The starting design is an 83-residue helical minibinder, set against a MarR family transcriptional regulator from Gammaproteobacteria.

Target: MTTPQTPTLDNQLCFALYSASNAVIRLYRPLLEPFDLTYPQFLVMLALWQADNVPLKALSQRTRLDPGTITPIVKRLEAKGLLTRQSDADDERVKRVALTDAGRAIQAPLFEAHRCLYESMNPDKAALESLRQQCLGLLDQINRRLEP

Starting binder: QSYEFYINFVELSAKIYDYIVANIDNVSDNQVKALEKILKKLEKLLKAFEKEGPSSKPAKAFLKRLKKAKKAYKKLIKKLKKQ

Predicted complex (target, then binder):
């Protein structure tokens, strides 16, 4: 690892990650808008399609969105009729999040459309998987340093 | 720019079309706007593809698919705006 030169916009890892993330979100917009989803809403829906009817805290942890961020997203999805928020039948202090029929119905057609988008990029699948693992590794390293 | 890009976009647009039709009674204004953006993209692709002057049998068949997709989207958007 070489000592960094004078910081420039082009040599900053933070700018590279920020720019790549924004580009991915822009790439997904034409896929998501016909389903009336924003990118953060899509992440929440992805988590629910994998594991439905979960406590809000579990959903927050799964999506890596803190409570202040995820609550407005979930409220908006509920207003769209894609999920419900209910107090747990056994413990009213626990808020659970569950898909409606409308929320469940989006998954299959969106995944078919996502496949079309993905294939249109002619991706190097191994390189993308390696990049994903590196990003998760970096995330873990940073999170450990931020913990009290 | 590649022929694969055109094919994949038409396929993407078809999947979205099928979803909207299956949910025709529950389409938001934002979704209609998204369909209008897709229609504009289909129109641009059709114009670009016609300018290339497709001559092969597969290319001519694809041109017909593009024209059909454009027409279908136009009709769908018109129907949704009447609701």
């Amino acid at each position: 690892m070489t000592t960094p030169q004078t910081p420039t916009l082009d040599n900053q890892l933070c700018f590279a990650l920020y720019s790549a993330s924004n580009a991915v979100i822009r790439l997904y917009r034409p896929l998501l808008e016909p389903f009336d989803l924003t990118y953060p809403q899509f992440l929440v829906m992805l988590a629910l399609w994998q594991a439905d009817n979960v406590p809000l805290k579990a959903l927050s942890q799964r999506t890596r969105l803190d409570p202040g961020t995820i609550t407005p997203i979930v409220k908006r999805l509920e207003a769209k009729g894609l999920l419900t928020r209910q107090s747990d039948a056994d413990d009213e202090r626990v808020k659970r999040v569950a898909l409606t029929d409308a929320g469940r119905a989006i998954q299959a057609p969106l995944f078919e459309a996502h496949r079309c988008l993905y294939e249109s990029m002619n991706p190097d699948k191994a390189a993308l998987e390696s990049l994903r693992q590196q990003c998760l590794g970096l995330l873990d390293q940073i999170n450990r340093r931020l913990e009290p | 720019q590649s022929y694969e890009f055109y094919i994949n976009f038409v396929e993407l647009s078809a999947k979205i079309y099928d979803y909207i039709v299956a949910n025709i009674d529950n389409v938001s204004d934002n979704q209609v706007k998204a369909l209008e953006k897709i229609l504009k993209k289909l129109e641009k692709l059709l114009k670009a593809f016609e300018k290339e002057g497709p001559s092969s049998k597969p290319a001519k068949a694809f041109l017909k698919r593009l024209k059909k997709a454009k027409k279908a989207y136009k009709k769908l958007i018109k129907k949704l705006k009447k609701q």

Along the binder's first helix, Asn8, Glu11, Leu12, Lys15 and Tyr19 follow a helical stretch of the target from Ile106 to Ser120. Binder Ile16 and Tyr19 also reach target Pro34 and Phe35, respectively. From the second helix, Gln31, Ala34 and Lys37 cover the target between Glu33 and Asp36. All structures here are predicted, and all binding changes are computed from them rather than measured.

## Variant 1: F5Q+F9Y

Neither phenylalanine, both early in the binder's first helix, makes steady contact with the target. Following F5Q+F9Y, the target is predicted to be bound better, and this becomes the working design. Gln5 just grazes target Ser120 and Tyr9 has no steady partner, so the contacts don't really explain the gain.

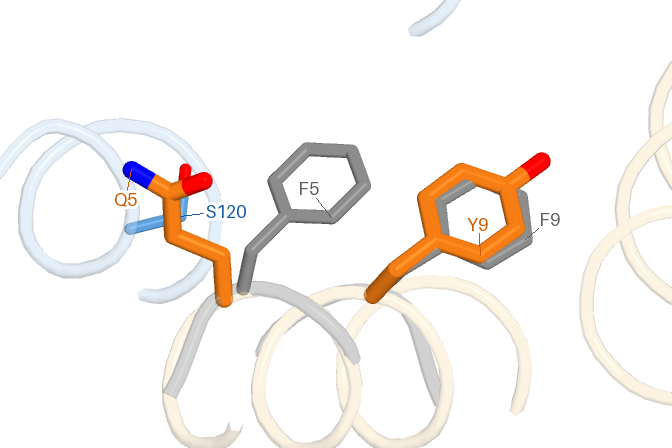
F5Q+F9Y near target Ser120, with old side chains gray, new ones orange and target residues blue. These views use one predicted model apiece and draw its polar contacts as dashes; the text goes by what most predictions agree on, which may be fewer bonds.

## Variant 2: Y19F+I38Y

Binder Tyr19 rests against target Phe35, Ile106 and Pro109, while Ile38, in the second helix, skims target Pro34. When you put both swaps in, predicted affinity falls sharply, so they are dropped. No reliable pose emerges. A bulky ring at 38 may crowd the interface, but this pair can't separate that from losing the hydroxyl at 19.

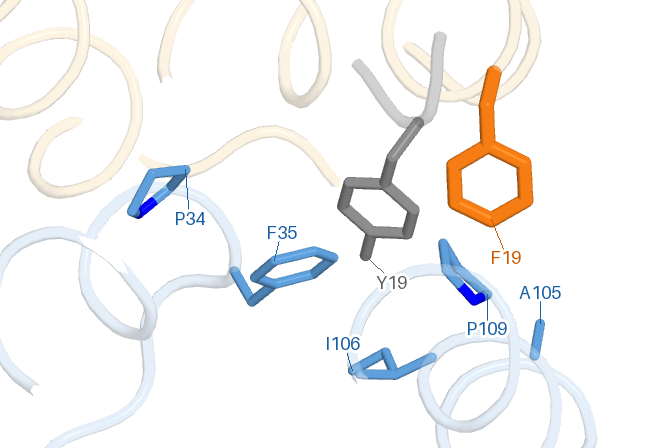
Y19F laid onto the earlier pose, with target Phe35, Ile106 and Pro109.

## Variant 3: N30R

Asn30, in the binder's second helix, lightly touches target Asp36. N30R is classed as roughly neutral for predicted affinity and isn't kept. The arginine forms a salt bridge with Asp36 but also approaches target Lys80, so repulsion may cancel the benefit.

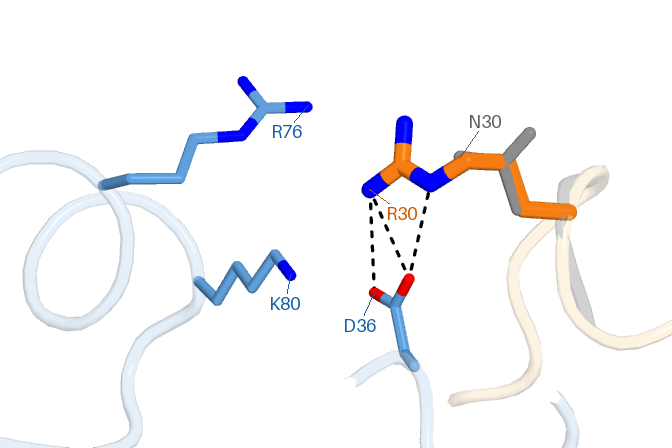
N30R with target Asp36, Arg76 and Lys80.

## Variant 4: Q5Y+A34W

Binder Gln5 grazes target Ser120, and binder Ala34 sits against target Glu33 and Pro34. Relative to the working design, this variant is expected to bind far worse and is discarded. Its placement is uncertain, though tryptophan plausibly can't fit where a methyl group sat.

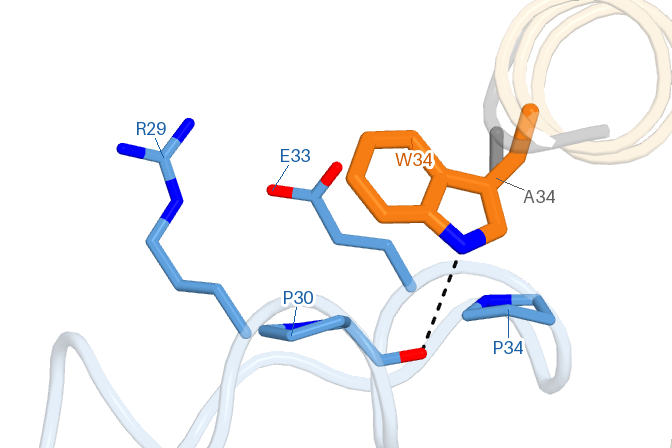
A34W with target Arg29, Pro30, Glu33 and Pro34.

## Variant 5: E11N+A34H

Binder Glu11 now only brushes target Cys116, while Ala34 still meets target Glu33 and Pro34. Modelled target engagement is greatly reduced, and neither swap stays. There is no trustworthy pose to inspect. Histidine may also be too large for position 34, although E11N could contribute.

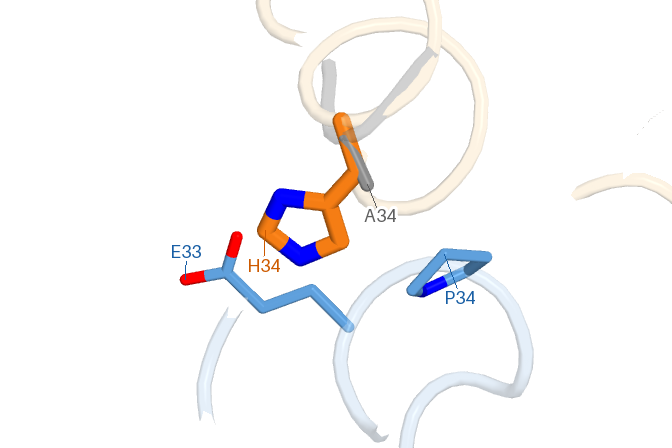
A34H beside target Glu33 and Pro34.

## Variant 6: E11A+K15E+I20L

In the first helix, Lys15 lies against target Glu112 and Ala113, while Glu11 and Ile20 skim target Cys116 and Pro34, respectively. The trio appears highly detrimental to predicted binding and is dropped. The binder can't be placed reliably. One suspect is the new negative charge beside target Glu112.

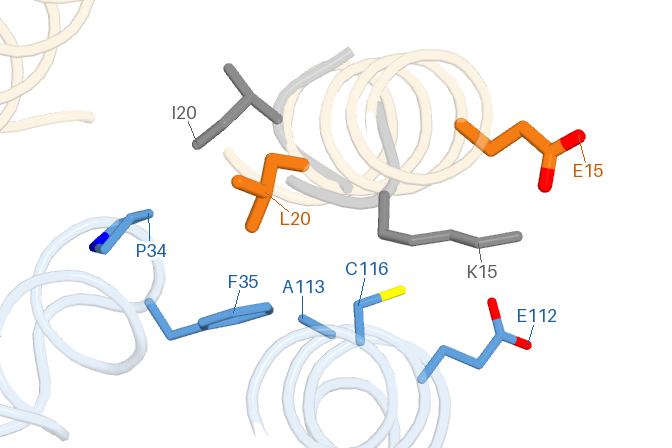
K15E+I20L laid onto the earlier pose, with target Pro34, Glu112 and Ala113.

## Variant 7: S28R+A34R

Ser28, in a binder loop, just reaches target Asp36, and Ala34 abuts target Glu33 and Pro34. With both changed to arginine, the target is predicted to be bound far worse, so the working design stands. No dependable pose results. Arginine might seem suited to this acidic patch, but at 34 its size probably outweighs its charge.

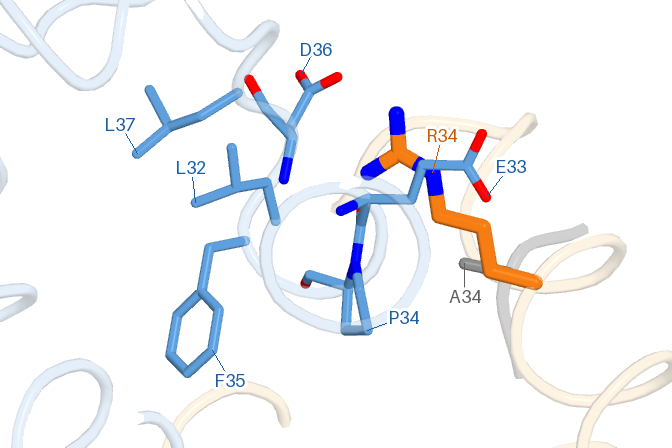
A34R laid onto the earlier pose, with target Glu33, Pro34 and Asp36.

## Variant 8: N8Y+Y19F

Binder Asn8 contacts target Ser120, and Tyr19 contacts target Phe35, Ile106 and Pro109. Put these swaps in and computed affinity roughly holds, so they aren't carried forward. Tyr8 touches target Glu119 and Ser120, while Phe19 keeps the tyrosine's partners. That suggests the ring matters more than the hydroxyl, and points to I38Y as the trouble in variant 2.

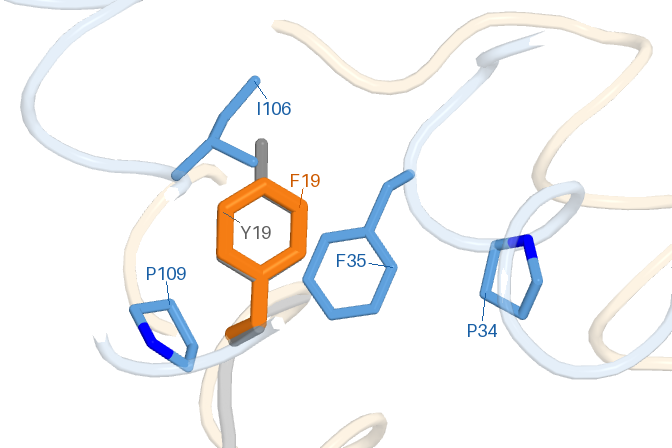
Y19F among target Pro34, Phe35, Ile106 and Pro109.

## Variant 9: K15Q+Q31R

Binder Lys15 meets target Glu112 and Ala113. Binder Gln31 hydrogen-bonds to the backbone of target Pro34 and nestles against Pro34 and Asp36. The prediction classes this pair as strongly affinity-reducing, and it is set aside. The pose is unresolved, but the longer arginine may be unable to reproduce glutamine's backbone bond.

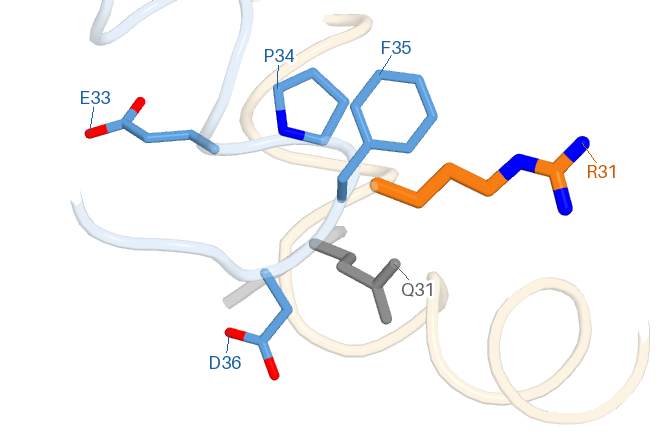
Q31R laid onto the earlier pose, with target Glu33 through Asp36.

## Variant 10: I16V+S28A

Binder Ile16 leans on target Pro34, and Ser28 grazes target Asp36. Compared with the working design, this variant is expected to bind far worse and isn't kept. No convincing pose appears. Valine may be too short to maintain the proline contact, or the loop may need a hydroxyl at 28.

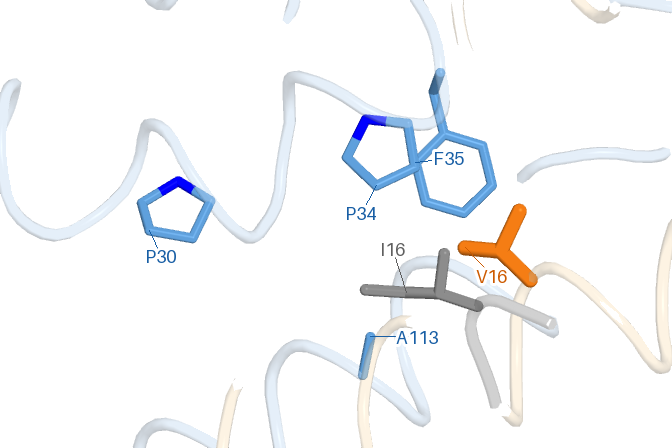
I16V with target Pro30, Pro34, Phe35 and Ala113.

## Variant 11: K15T

Binder Lys15, against target Glu112 and Ala113, changes alone this time. Modelled engagement improves, and K15T joins the working design. Thr15 contacts target Pro109 and Glu112, and binder Leu12 gains target Leu117. A shorter side chain may let the helix settle closer, and a positive charge appears unnecessary here.

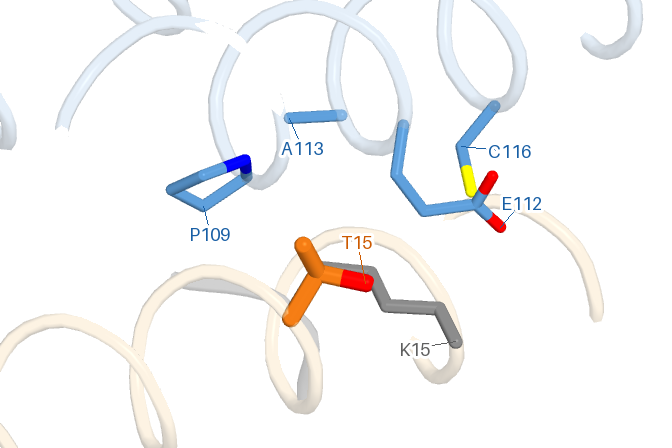
K15T with target Pro109, Glu112, Ala113 and Cys116.

## Variant 12: A34R

Only binder Ala34, facing target Glu33 and Pro34, is swapped. A34R appears severely detrimental to predicted binding and is rejected. Again there is no reliable pose, but this time the loss belongs to one swap, supporting the idea that this spot has little spare room.

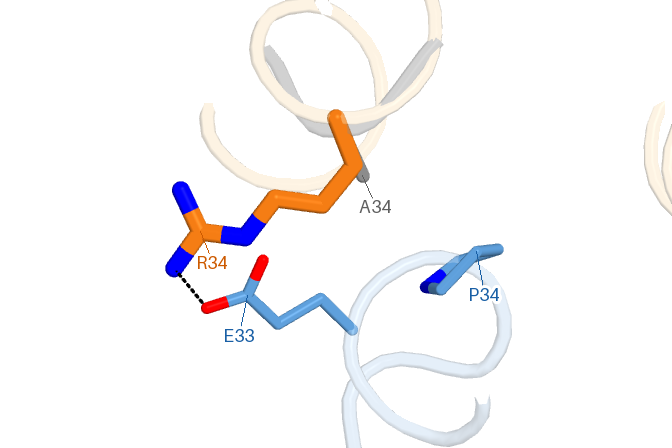
A34R beside target Glu33 and Pro34.

## Variant 13: L12Y+Q31E

Binder Leu12 covers target Ala113, Cys116 and Leu117, while Gln31 bonds to the backbone of target Pro34. Following L12Y+Q31E, the target is predicted to be bound far worse, and the pair is dropped. The pose shifts, neither new residue holds a steady contact, and binder Tyr19 loses target Ile106. Glutamate can't donate a hydrogen bond to a backbone carbonyl and may repel target Asp36, making Q31E the likelier cause.

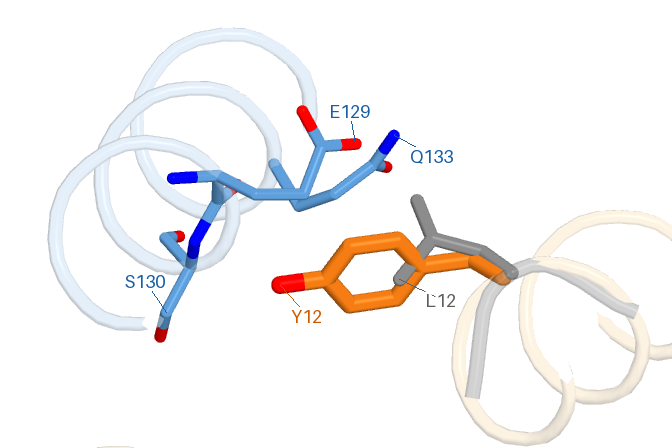
L12Y with the old binder laid onto the new pose, near target Glu129, Ser130 and Gln133.

## Variant 14: Y19I+A34K

Binder Tyr19 fills the patch formed by target Phe35, Ile106 and Pro109, and Ala34 adjoins target Glu33 and Pro34. When you make both swaps, predicted affinity drops steeply, so neither stays. The placement is unclear. Lysine probably crowds position 34, which would mask any cost of losing the ring at 19.

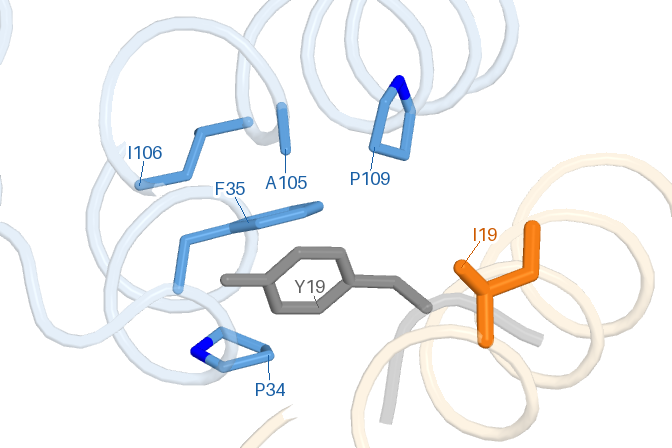
Y19I laid onto the earlier pose, with target Phe35, Ile106 and Pro109.

## Variant 15: I20Y+K37E+I38R

Binder Ile20 and Ile38 both skim target Pro34, and Lys37 forms a salt bridge with target Glu33. This variant is computed to be strongly affinity-reducing and is discarded. No credible pose remains. Reversing the charge at 37 could turn attraction into repulsion, and the larger residues could disturb packing around the proline.

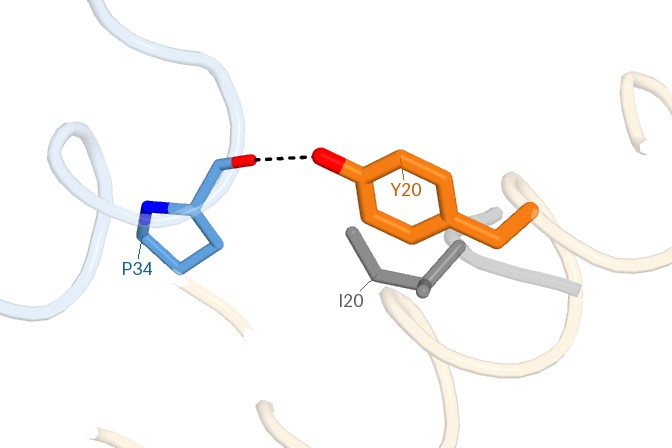
I20Y beside target Pro34.

## Variant 16: L12Y+T15V

Binder Leu12 lies on target Ala113, Cys116 and Leu117, and Thr15 on target Pro109 and Glu112. Relative to the working design, the pair is expected to bind better, and both swaps are kept.

Tyr12 retains leucine's partners and hydrogen-bonds to the backbone of target Pro30, while Val15 adds target Ala113. Elsewhere, binder Gln5 reaches target Asn122, Tyr9 meets target Leu117, and Ser28 hydrogen-bonds to target Asp36. Tyrosine's reach and valine's nonpolar surface may both help. Since Tyr12 fits here, suspicion in variant 13 falls further on Q31E.

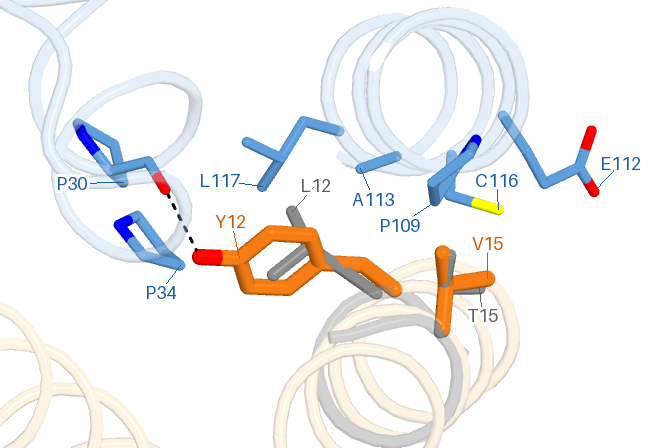
L12Y+T15V with target Pro30, Pro109, Glu112, Ala113, Cys116 and Leu117.

## Variant 17: Y19T+N30Q+A34L

Binder Tyr19 sits on target Phe35, Ile106 and Pro109, Asn30 brushes target Glu33 and Asp36, and Ala34 meets target Glu33 and Pro34. The combination appears very damaging to modelled binding and is dropped. Without a dependable pose, lost aromatic packing and excess bulk at 34 both remain plausible causes.

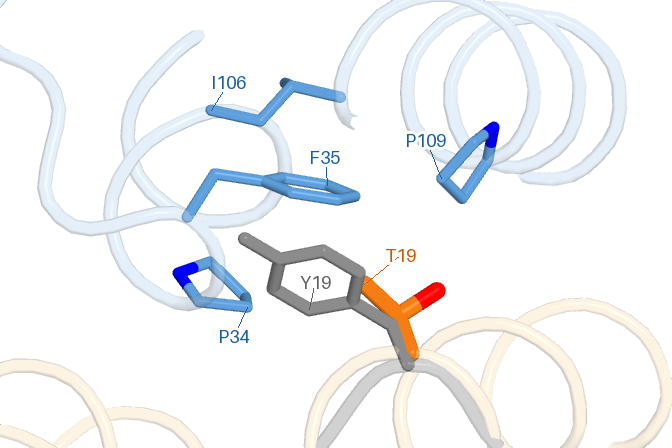
Y19T laid onto the earlier pose, with target Phe35, Ile106 and Pro109.

## Variant 18: E11K+S28T+N30R

Binder Glu11 grazes target Cys116, Ser28 hydrogen-bonds to target Asp36, and Asn30 lightly touches target Glu33 and Asp36. After these swaps, the target is predicted to be bound better, and all three are kept.

Arg30 lies against target Glu33, forms a salt bridge with Asp36 and hydrogen-bonds to the backbone of Leu37. Binder Lys11 settles onto target Cys116, Thr28 only brushes target Asp36, and Gln5 gains a bond to the backbone of target Ser120. Arginine may take over the hold on Asp36, but N30R alone was about neutral earlier, so it can't take sole credit.

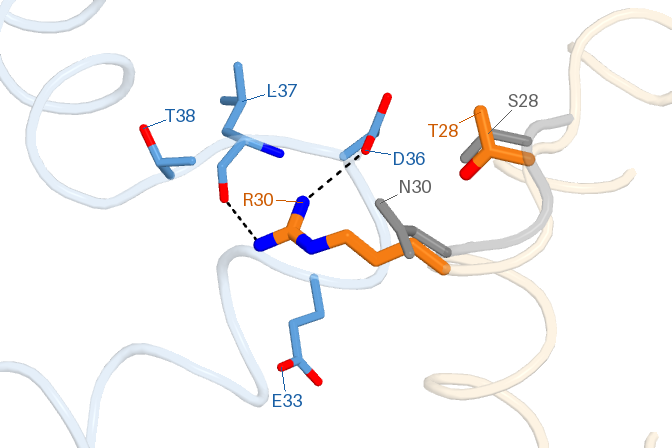
S28T+N30R with target Glu33, Asp36, Leu37 and Thr38.

## What the predictions favor

The best design is variant 18, carrying F5Q+F9Y+E11K+L12Y+K15V+S28T+N30R. It is predicted to bind far better than the start, with a confidently modelled interface.

Final binder: QSYEQYINYVKYSAVIYDYIVANIDNVTDRQVKALEKILKKLEKLLKAFEKEGPSSKPAKAFLKRLKKAKKAYKKLIKKLKKQ

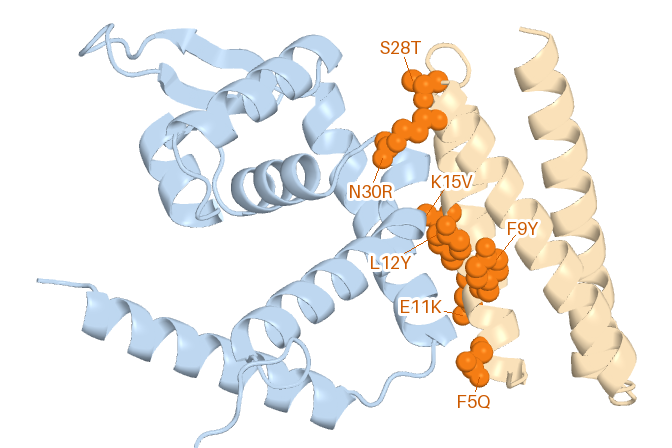
The final complex, with the target pale blue, the binder pale orange and side chains that differ from the start as orange spheres.

On the binder's first helix, the predictions favor a largely nonpolar face. That means tyrosine at 12 to combine packing with a backbone hydrogen bond, a compact branched residue at 15, isoleucine at 16, and an aromatic ring at 19 against target Phe35, Ile106 and Pro109. Binder Gln5, Asn8, Tyr9 and Lys11 extend that face along the target from Cys116 to Asn122.

On the second helix, they favor glutamine at 31 for its bond to the backbone of target Pro34, and a small alanine at 34. Binder Arg30 and Lys37 flank these, pairing with target Asp36 and Glu33, respectively.

The clearest thing to avoid is bulk at binder position 34, since every variant with a larger residue there is predicted to bind far worse. The predictions also lean against charge at 31, acids at 15 or 37, trimming Ile16, losing the ring at 19 and enlarging Ile38, although those warnings rest on swaps made only in combination.